User: The target is a bacterial phasin domain-containing protein: MAFEINEVVAQMLGAVKTSVKDDWKLVKETAGTFLQTRKDRLDLLASLRINNEISQKFFLKRMEDEKKIFESELHAVAILTKAAAQRAANAALDVLSKSVSALIP

The starting nanobody, numbered sequentially, is: EVQLLESGGGEVQPGGSLRLSCAASGFTFSKYHMSWYRQAPGKQREWVSTILINFPALYAESVKGRFTISRDNAKNTLYLQMSSLRAEDTAVYYCARITLGSSYSPNRLDYDVWGQGTLVTVKP

Computed backbone of the complex, before any changes:
Amino acid sequence: MAFEINEVVAQMLGAVKTSVKDDWKLVKETAGTFLQTRKDRLDLLASLRINNEISQKFFLKRMEDEKKIFESELHAVAILTKAAAQRAANAALDVLSKSVSALIP
Amino acid sequence: EVQLLESGGGEVQPGGSLRLSCAASGFTFSKYHMSWYRQAPGKQREWVSTILINFPALYAESVKGRFTISRDNAKNTLYLQMSSLRAEDTAVYYCARITLGSSYSPNRLDYDVWGQGTLVTVKP
Repeated sequence: MAFEINEVVAQMLGAVKTSVKDDWKLVKETAGTFLQTRKDRLDLLASLRINNEISQKFFLKRMEDEKKIFESELHAVAILTKAAAQRAANAALDVLSKSVSALIP
Repeated sequence: EVQLLESGGGEVQPGGSLRLSCAASGFTFSKYHMSWYRQAPGKQREWVSTILINFPALYAESVKGRFTISRDNAKNTLYLQMSSLRAEDTAVYYCARITLGSSYSPNRLDYDVWGQGTLVTVKP
């Protein structure tokens, strides 16, 4: 029952792949770069929440910020519709939120 | 040798202001995320603020709006500007360098270097 950011990022990429199906090759680099570039921020937010240093409300608000940024990145560089980009971004960040929630009583 | 040295603590009246400094040496300061923590007598060490490279800083809810973390990479110095100080802010304040990647640490954020601390006392 441990949180490891590199494993979670791999799962987040897997969630994007599942969500976008045949479009994966079009978005793979963008998704990978986004998650790698923001890895430290995601790890910090997750760690602060797991250590009870920030509230659930604050954490979820920051996750919504990341979802919107990721959606925008996916929509801008691929032929995905806005709805498809939103679904993929949500699927990825929900992996992080669920992994964090599993470690909070 | 990697070192962090806090300064700027002292006694202040309620509502007053102080600026803490954390002088860093022995590493490429600009490449590291940095945090401030504090510890009141008889209490657990408490997270105060973190400054990330290329992202907005984060603050504990108890200090948000009153404290500002900043850094000067040319001077290898981390700062904490404290205003509207209250009695509950009385503590020893520590700066720390973040090392990420350990999921098994008691604190998920690994801090591999800590300063010795600087005492802030807010008079009753």

All structures and binding effects here come from computation rather than measurement.

What happens with L to R at position 52, L to I at 100 and R to K at 108?

Expert: Predicted affinity falls. These substitutions add a charge to CDR2 and make conservative changes in CDR3. Neither this design nor the starting one can be placed reliably on the target, so contacts offer no explanation.

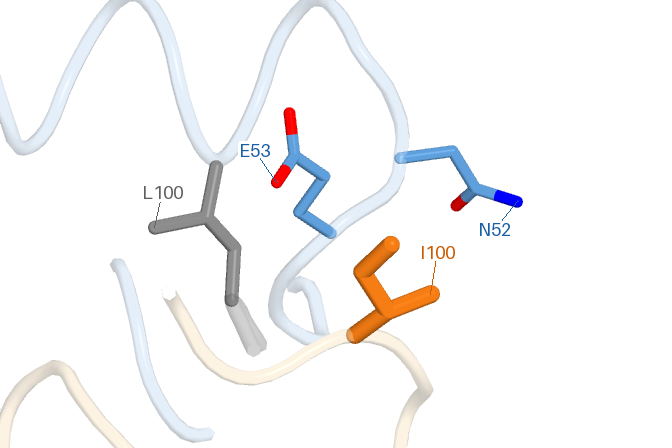
L to I at position 100 near target N52 and E53, with the old binder overlaid on the new pose (old side chain gray, new orange, target blue). Dashes in these pictures mark polar contacts in a single prediction; the text goes by what most predictions agree on, which may be fewer bonds.

User: What about H to M at position 33, T to I at 50 and R to S at 108?

Expert: That is a poorer predicted binder. CDR1 and CDR2 become more hydrophobic and CDR3 loses a charge, but no clear binding mode emerges.

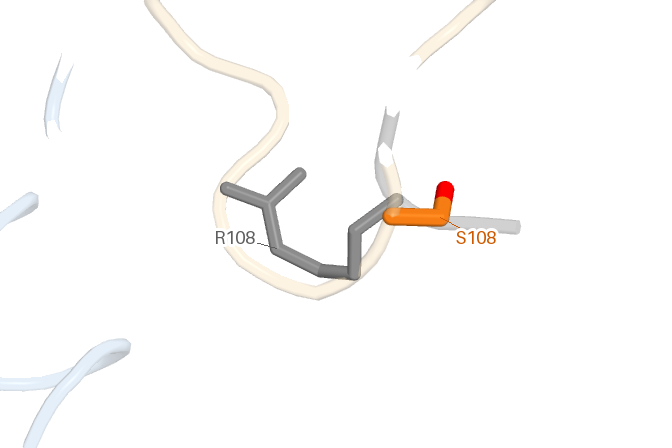
R to S at position 108, in overlay.

User: And N to G at position 107 with L to G at 109?

Expert: Computed binding goes down. Glycines may loosen CDR3, though the placement is too uncertain to tell.

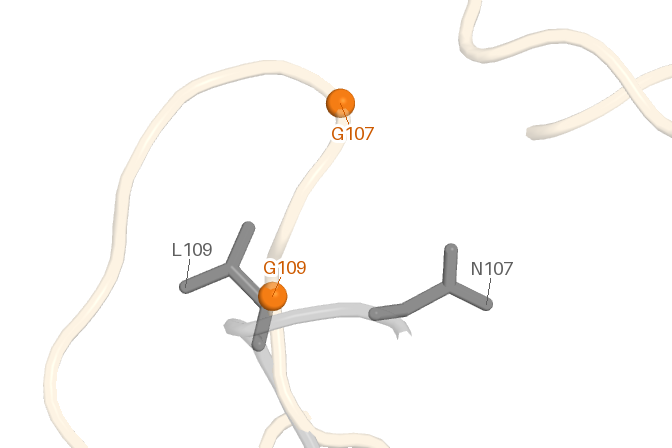
N to G at position 107 and L to G at 109, in overlay.

User: How does R to Q at position 108 do alone?

Expert: Predicted affinity falls, still without a dependable structure to show why. The starting sequence remains the parent.

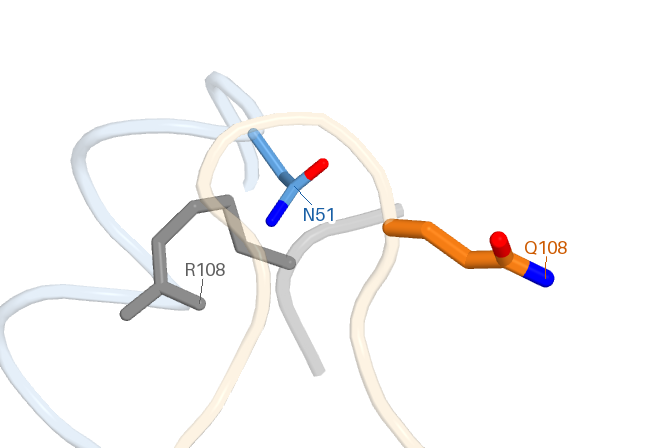
R to Q at position 108, overlaid near target N51.

User: What does D to I at position 110 do?

Expert: Predicted affinity rises, and this design becomes the parent. The nanobody now takes a definite position, with I110 of CDR3 against target S47 on a helix. Burying aspartate's charge is costly, so a hydrophobic side chain probably fits this spot more easily.

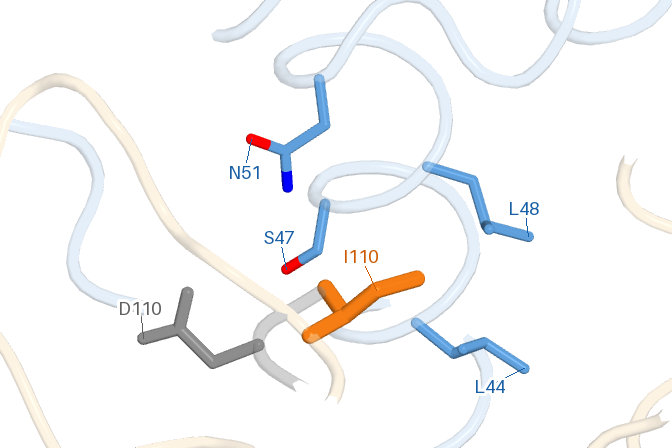
D to I at position 110, overlaid near target L44, S47, L48 and N51.

User: What about L to F at position 58 with L to M at 109?

Expert: Computed binding goes down sharply, and the placement becomes unreliable. In the parent, L58 of CDR2 nestles against target R41, L44 and L45, while L109 only grazes target N51. A rigid ring may fit poorly at 58, but either substitution could be responsible.

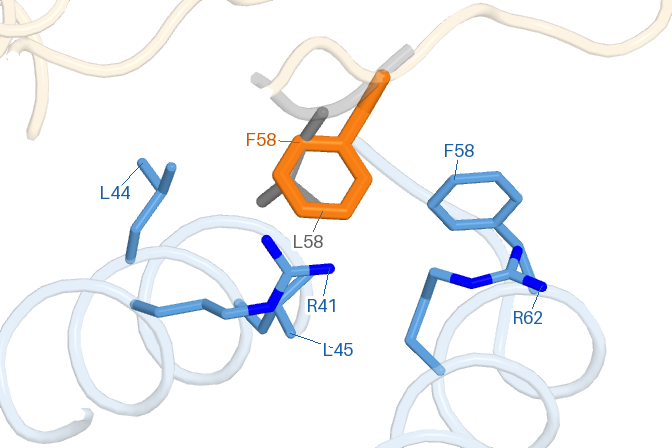
L to F at position 58, with target R41, L44, L45 and F58.

User: And L to G at position 109 by itself?

Expert: It is a much poorer predicted binder, with no settled binding mode. Losing leucine's faint contact with target N51 hardly explains that; glycine may leave this version of CDR3 too flexible.

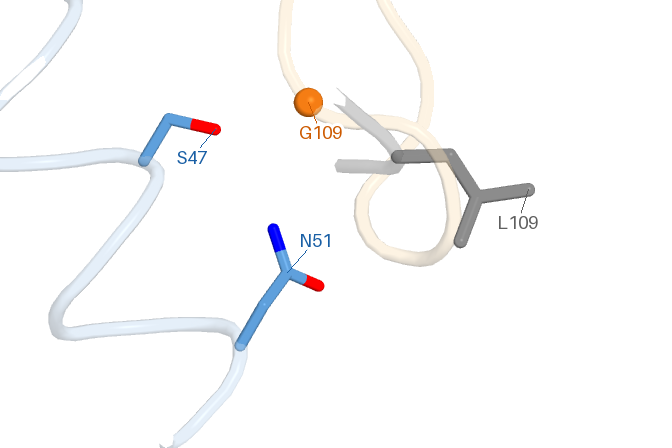
L to G at position 109, with target S47 and N51.

User: How about L to Y at position 100 and S to M at 103?

Expert: Predicted affinity falls. Binder L100 rests on target D43 and L44, whereas tyrosine only skims D40 and D43. Binder M103 loses serine's light touch on target F3. Contacts form elsewhere, including with target E53, but binder G101 loses its backbone hydrogen bond to target D43, and binder I110 leaves target S47. The larger ring may be displacing the loop.

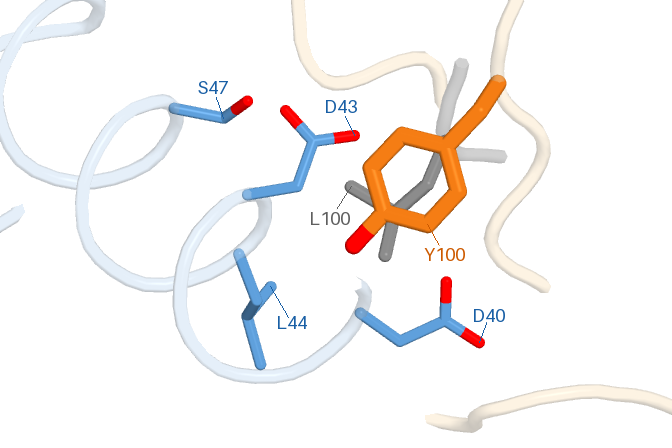
L to Y at position 100, with target D40, D43 and L44.

User: What happens with Y to N at position 104?

Expert: Computed binding goes down. Tyrosine brushes target A2, while the smaller asparagine finds no lasting partner. A new hydrogen bond from framework Y37 to target E53 apparently does not compensate.

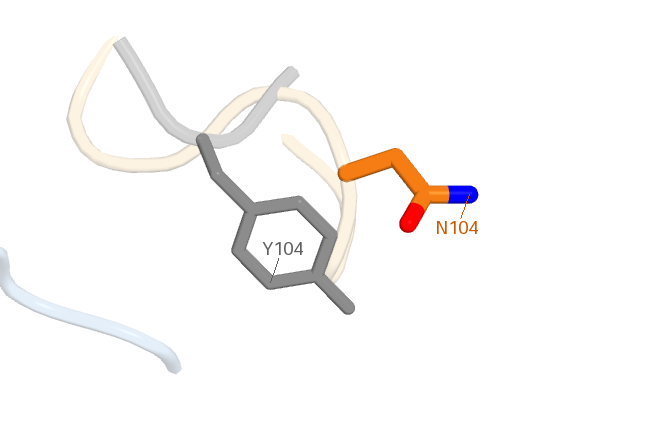
Y to N at position 104, in overlay.

User: And H to R at position 33, F to N at 55 and Y to I at 59?

Expert: Predicted affinity is about unchanged, so the parent stays. Binder R33 replaces histidine's hydrogen bond to target D40 with salt bridges to D40 and D43. Binder N55 trades packing on target T37 for hydrogen bonds to the backbone of T37 and R41, and position 59 stays marginal. Binder L100 and G101 lose their hold on the helix, which may cancel the gains.

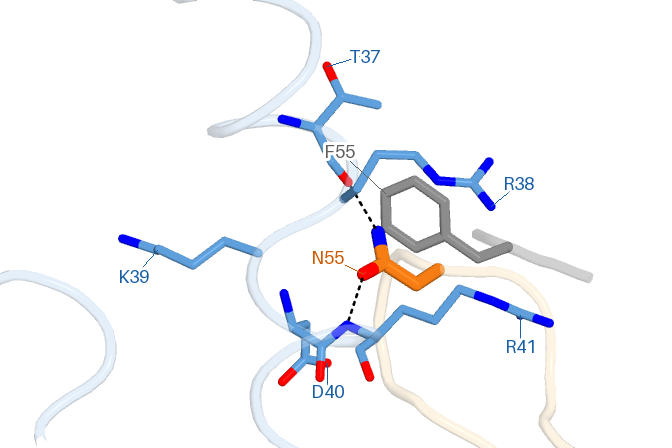
F to N at position 55, with target T37, R38 and R41.

User: What does I to T at position 110 do?

Expert: Predicted affinity falls steeply. Isoleucine sits against target S47, but with threonine the complex is no longer well defined. Together with the starting aspartate, this suggests the position needs hydrophobic bulk.

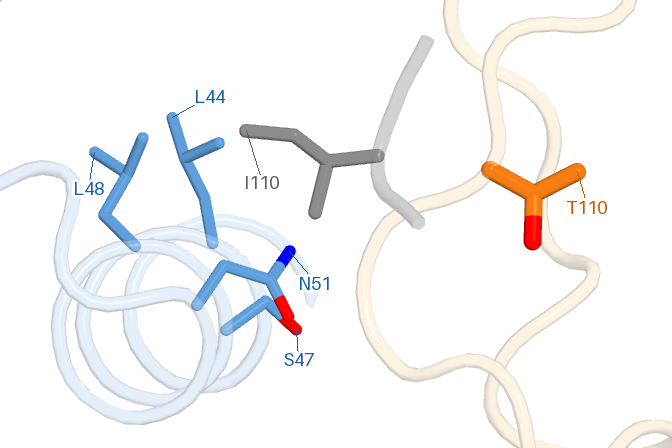
I to T at position 110, with target L44, S47 and L48.

User: How about Y to L at position 104 with S to F at 105?

Expert: The result is a poorer predicted binder. Both original residues lightly touch target A2. Leucine now reaches target S47, but phenylalanine has no stable contact. Binder L100 loses its packing and binder E61 its salt bridge to target R62, possibly outweighing the gain.

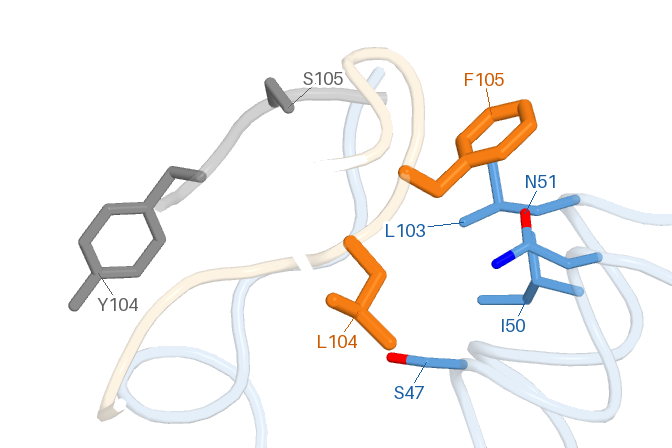
Y to L at position 104 and S to F at 105, overlaid near target S47, I50 and L103.

User: And L to K at position 52 with Y to V at 59?

Expert: Computed binding goes far down, leaving no trustworthy placement. The parent's L52 lies against target R41 and L44, while its Y59 scarcely meets target F58. A positive lysine beside that arginine is the likelier cause, though it is not tested alone.

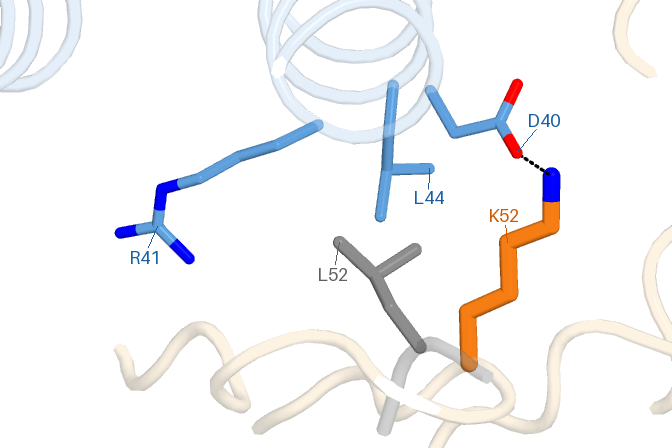
L to K at position 52, with target D40, R41 and L44.

User: What about S to G at position 102 and S to K at 103?

Expert: Computed binding goes up, and both substitutions carry forward. Position 102, previously without a steady partner, now brushes target F3 and E4. Position 103 goes from grazing target F3 to lying against E4, whose negative charge plausibly suits lysine. The gain comes despite lost salt bridges from binder E61 and R108 to target R62 and D43, respectively.

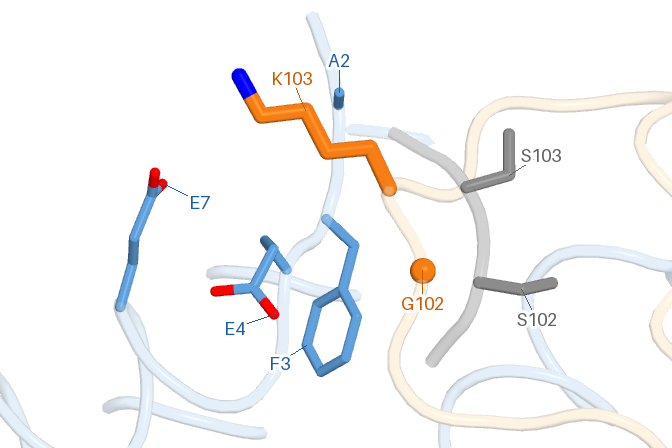
S to G at position 102 and S to K at 103, with target A2, F3 and E4.

User: What happens with P to S at position 56, Y to I at 104 and L to G at 109?

Expert: This is a better predicted binder and the new parent. Binder I104 keeps tyrosine's backbone hydrogen bond with target F3 and adds packing against F3, S47 and I50, a largely hydrophobic patch. Binder G109 turns a faint contact with target N51 into a backbone hydrogen bond. In CDR2, the backbone bond to target R41 shifts from position 56 to A57. Binder H33 loses its hydrogen bond to target D40, and binder F55 leaves target T37 and R38.

No single substitution can take the credit. Glycine at 109 is very damaging alone in an earlier parent, so its effect seems to depend on the surrounding loop.

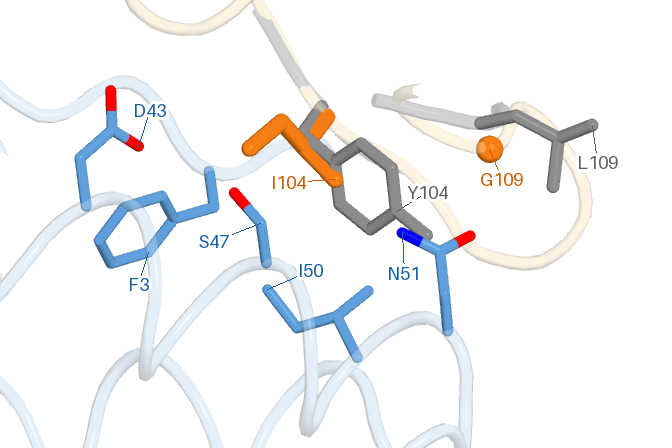
Y to I at position 104 and L to G at 109, with target F3, S47, I50 and N51.

User: And G to H at position 102 with I to M at 104?

Expert: Predicted affinity falls. Methionine keeps the backbone bond and the contact with target S47, but loses packing on F3 and I50. Histidine still grazes target F3, though no longer E4. Isoleucine's branched shape may fill the patch better.

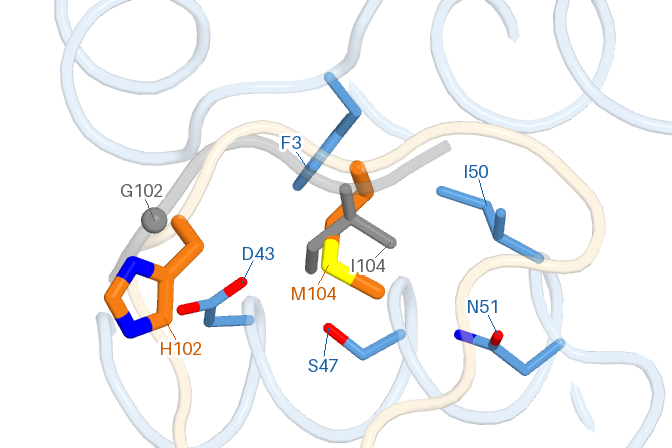
G to H at position 102 and I to M at 104, with target F3, S47 and I50.

User: How does G to R at position 102 do?

Expert: Computed binding holds about level, and the parent keeps glycine. Arginine skims target F3 and E4 just as glycine does, so its side chain appears to add little.

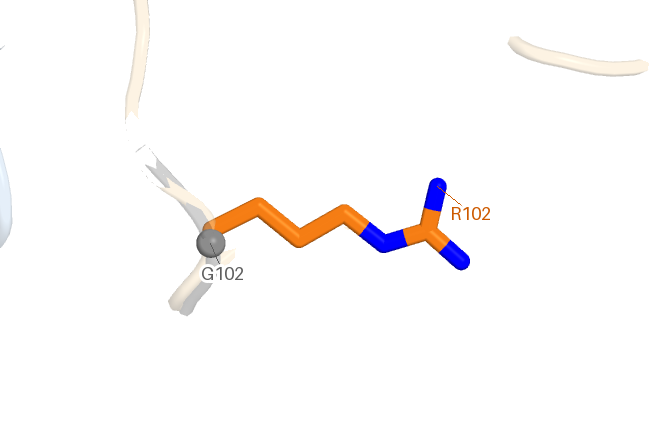
G to R at position 102.

User: What about I to Q at position 104, P to Y at 106 and G to T at 109?

Expert: Computed binding goes down. Glutamine gains hydrogen bonds to target D43 and S47 but gives up packing on F3 and I50. Proline lies against target I50 and L103, whereas tyrosine shifts to the target's own I104 and P105. Threonine loses the backbone bond to target N51. The new polar contacts apparently cannot repay these combined losses.

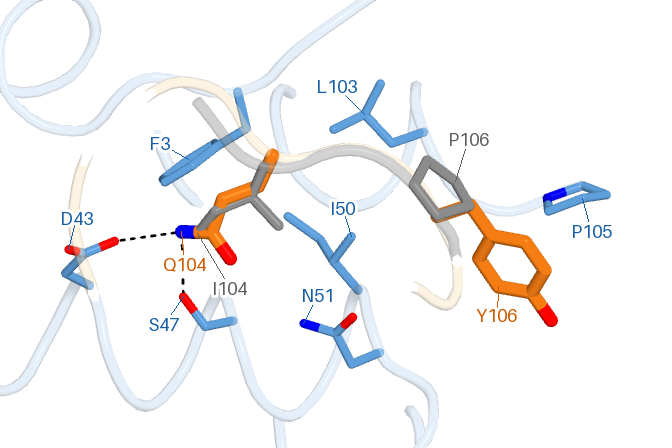
I to Q at position 104 and P to Y at 106, with target F3, D43, S47, I50 and P105.

User: Which design is best overall, and what does this target want?

Expert: The best combines S56, G102, K103, I104, G109 and I110. It is a far better predicted binder than the start, with a confidently modelled interface: EVQLLESGGGEVQPGGSLRLSCAASGFTFSKYHMSWYRQAPGKQREWVSTILINFSALYAESVKGRFTISRDNAKNTLYLQMSSLRAEDTAVYYCARITLGGKISPNRGIYDVWGQGTLVTVKP

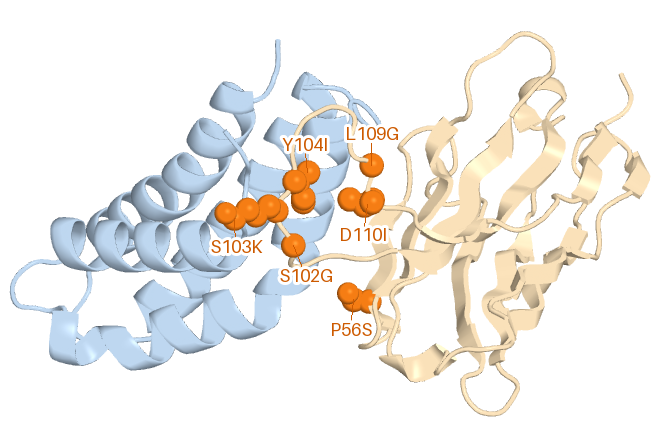
The final complex, with the target pale blue, the binder pale orange and side chains that differ from the start as orange spheres.

The predictions favor aliphatic side chains along the target helix from D40 to N51: leucines at binder positions 52, 58 and 100, and isoleucines at 104 and 110. The evidence is cleanest at 110, where single substitutions isolate the effect. Binder P106 extends this surface to target I50 and L103, and framework W47 covers target L48, I54 and F58.

Around that core, they favor binder K103 beside target E4, and backbone hydrogen bonds from binder A57, G101, I104 and G109 to target R41, D43, F3 and N51, respectively. They disfavor polar residues at 110 and 104 and, less certainly, positive charge at 52 or aromatic rings at 58 and 100. Glycine at 109 is favored only alongside other substitutions, and extra polar contacts bring no predicted gain when they cost the core its packing.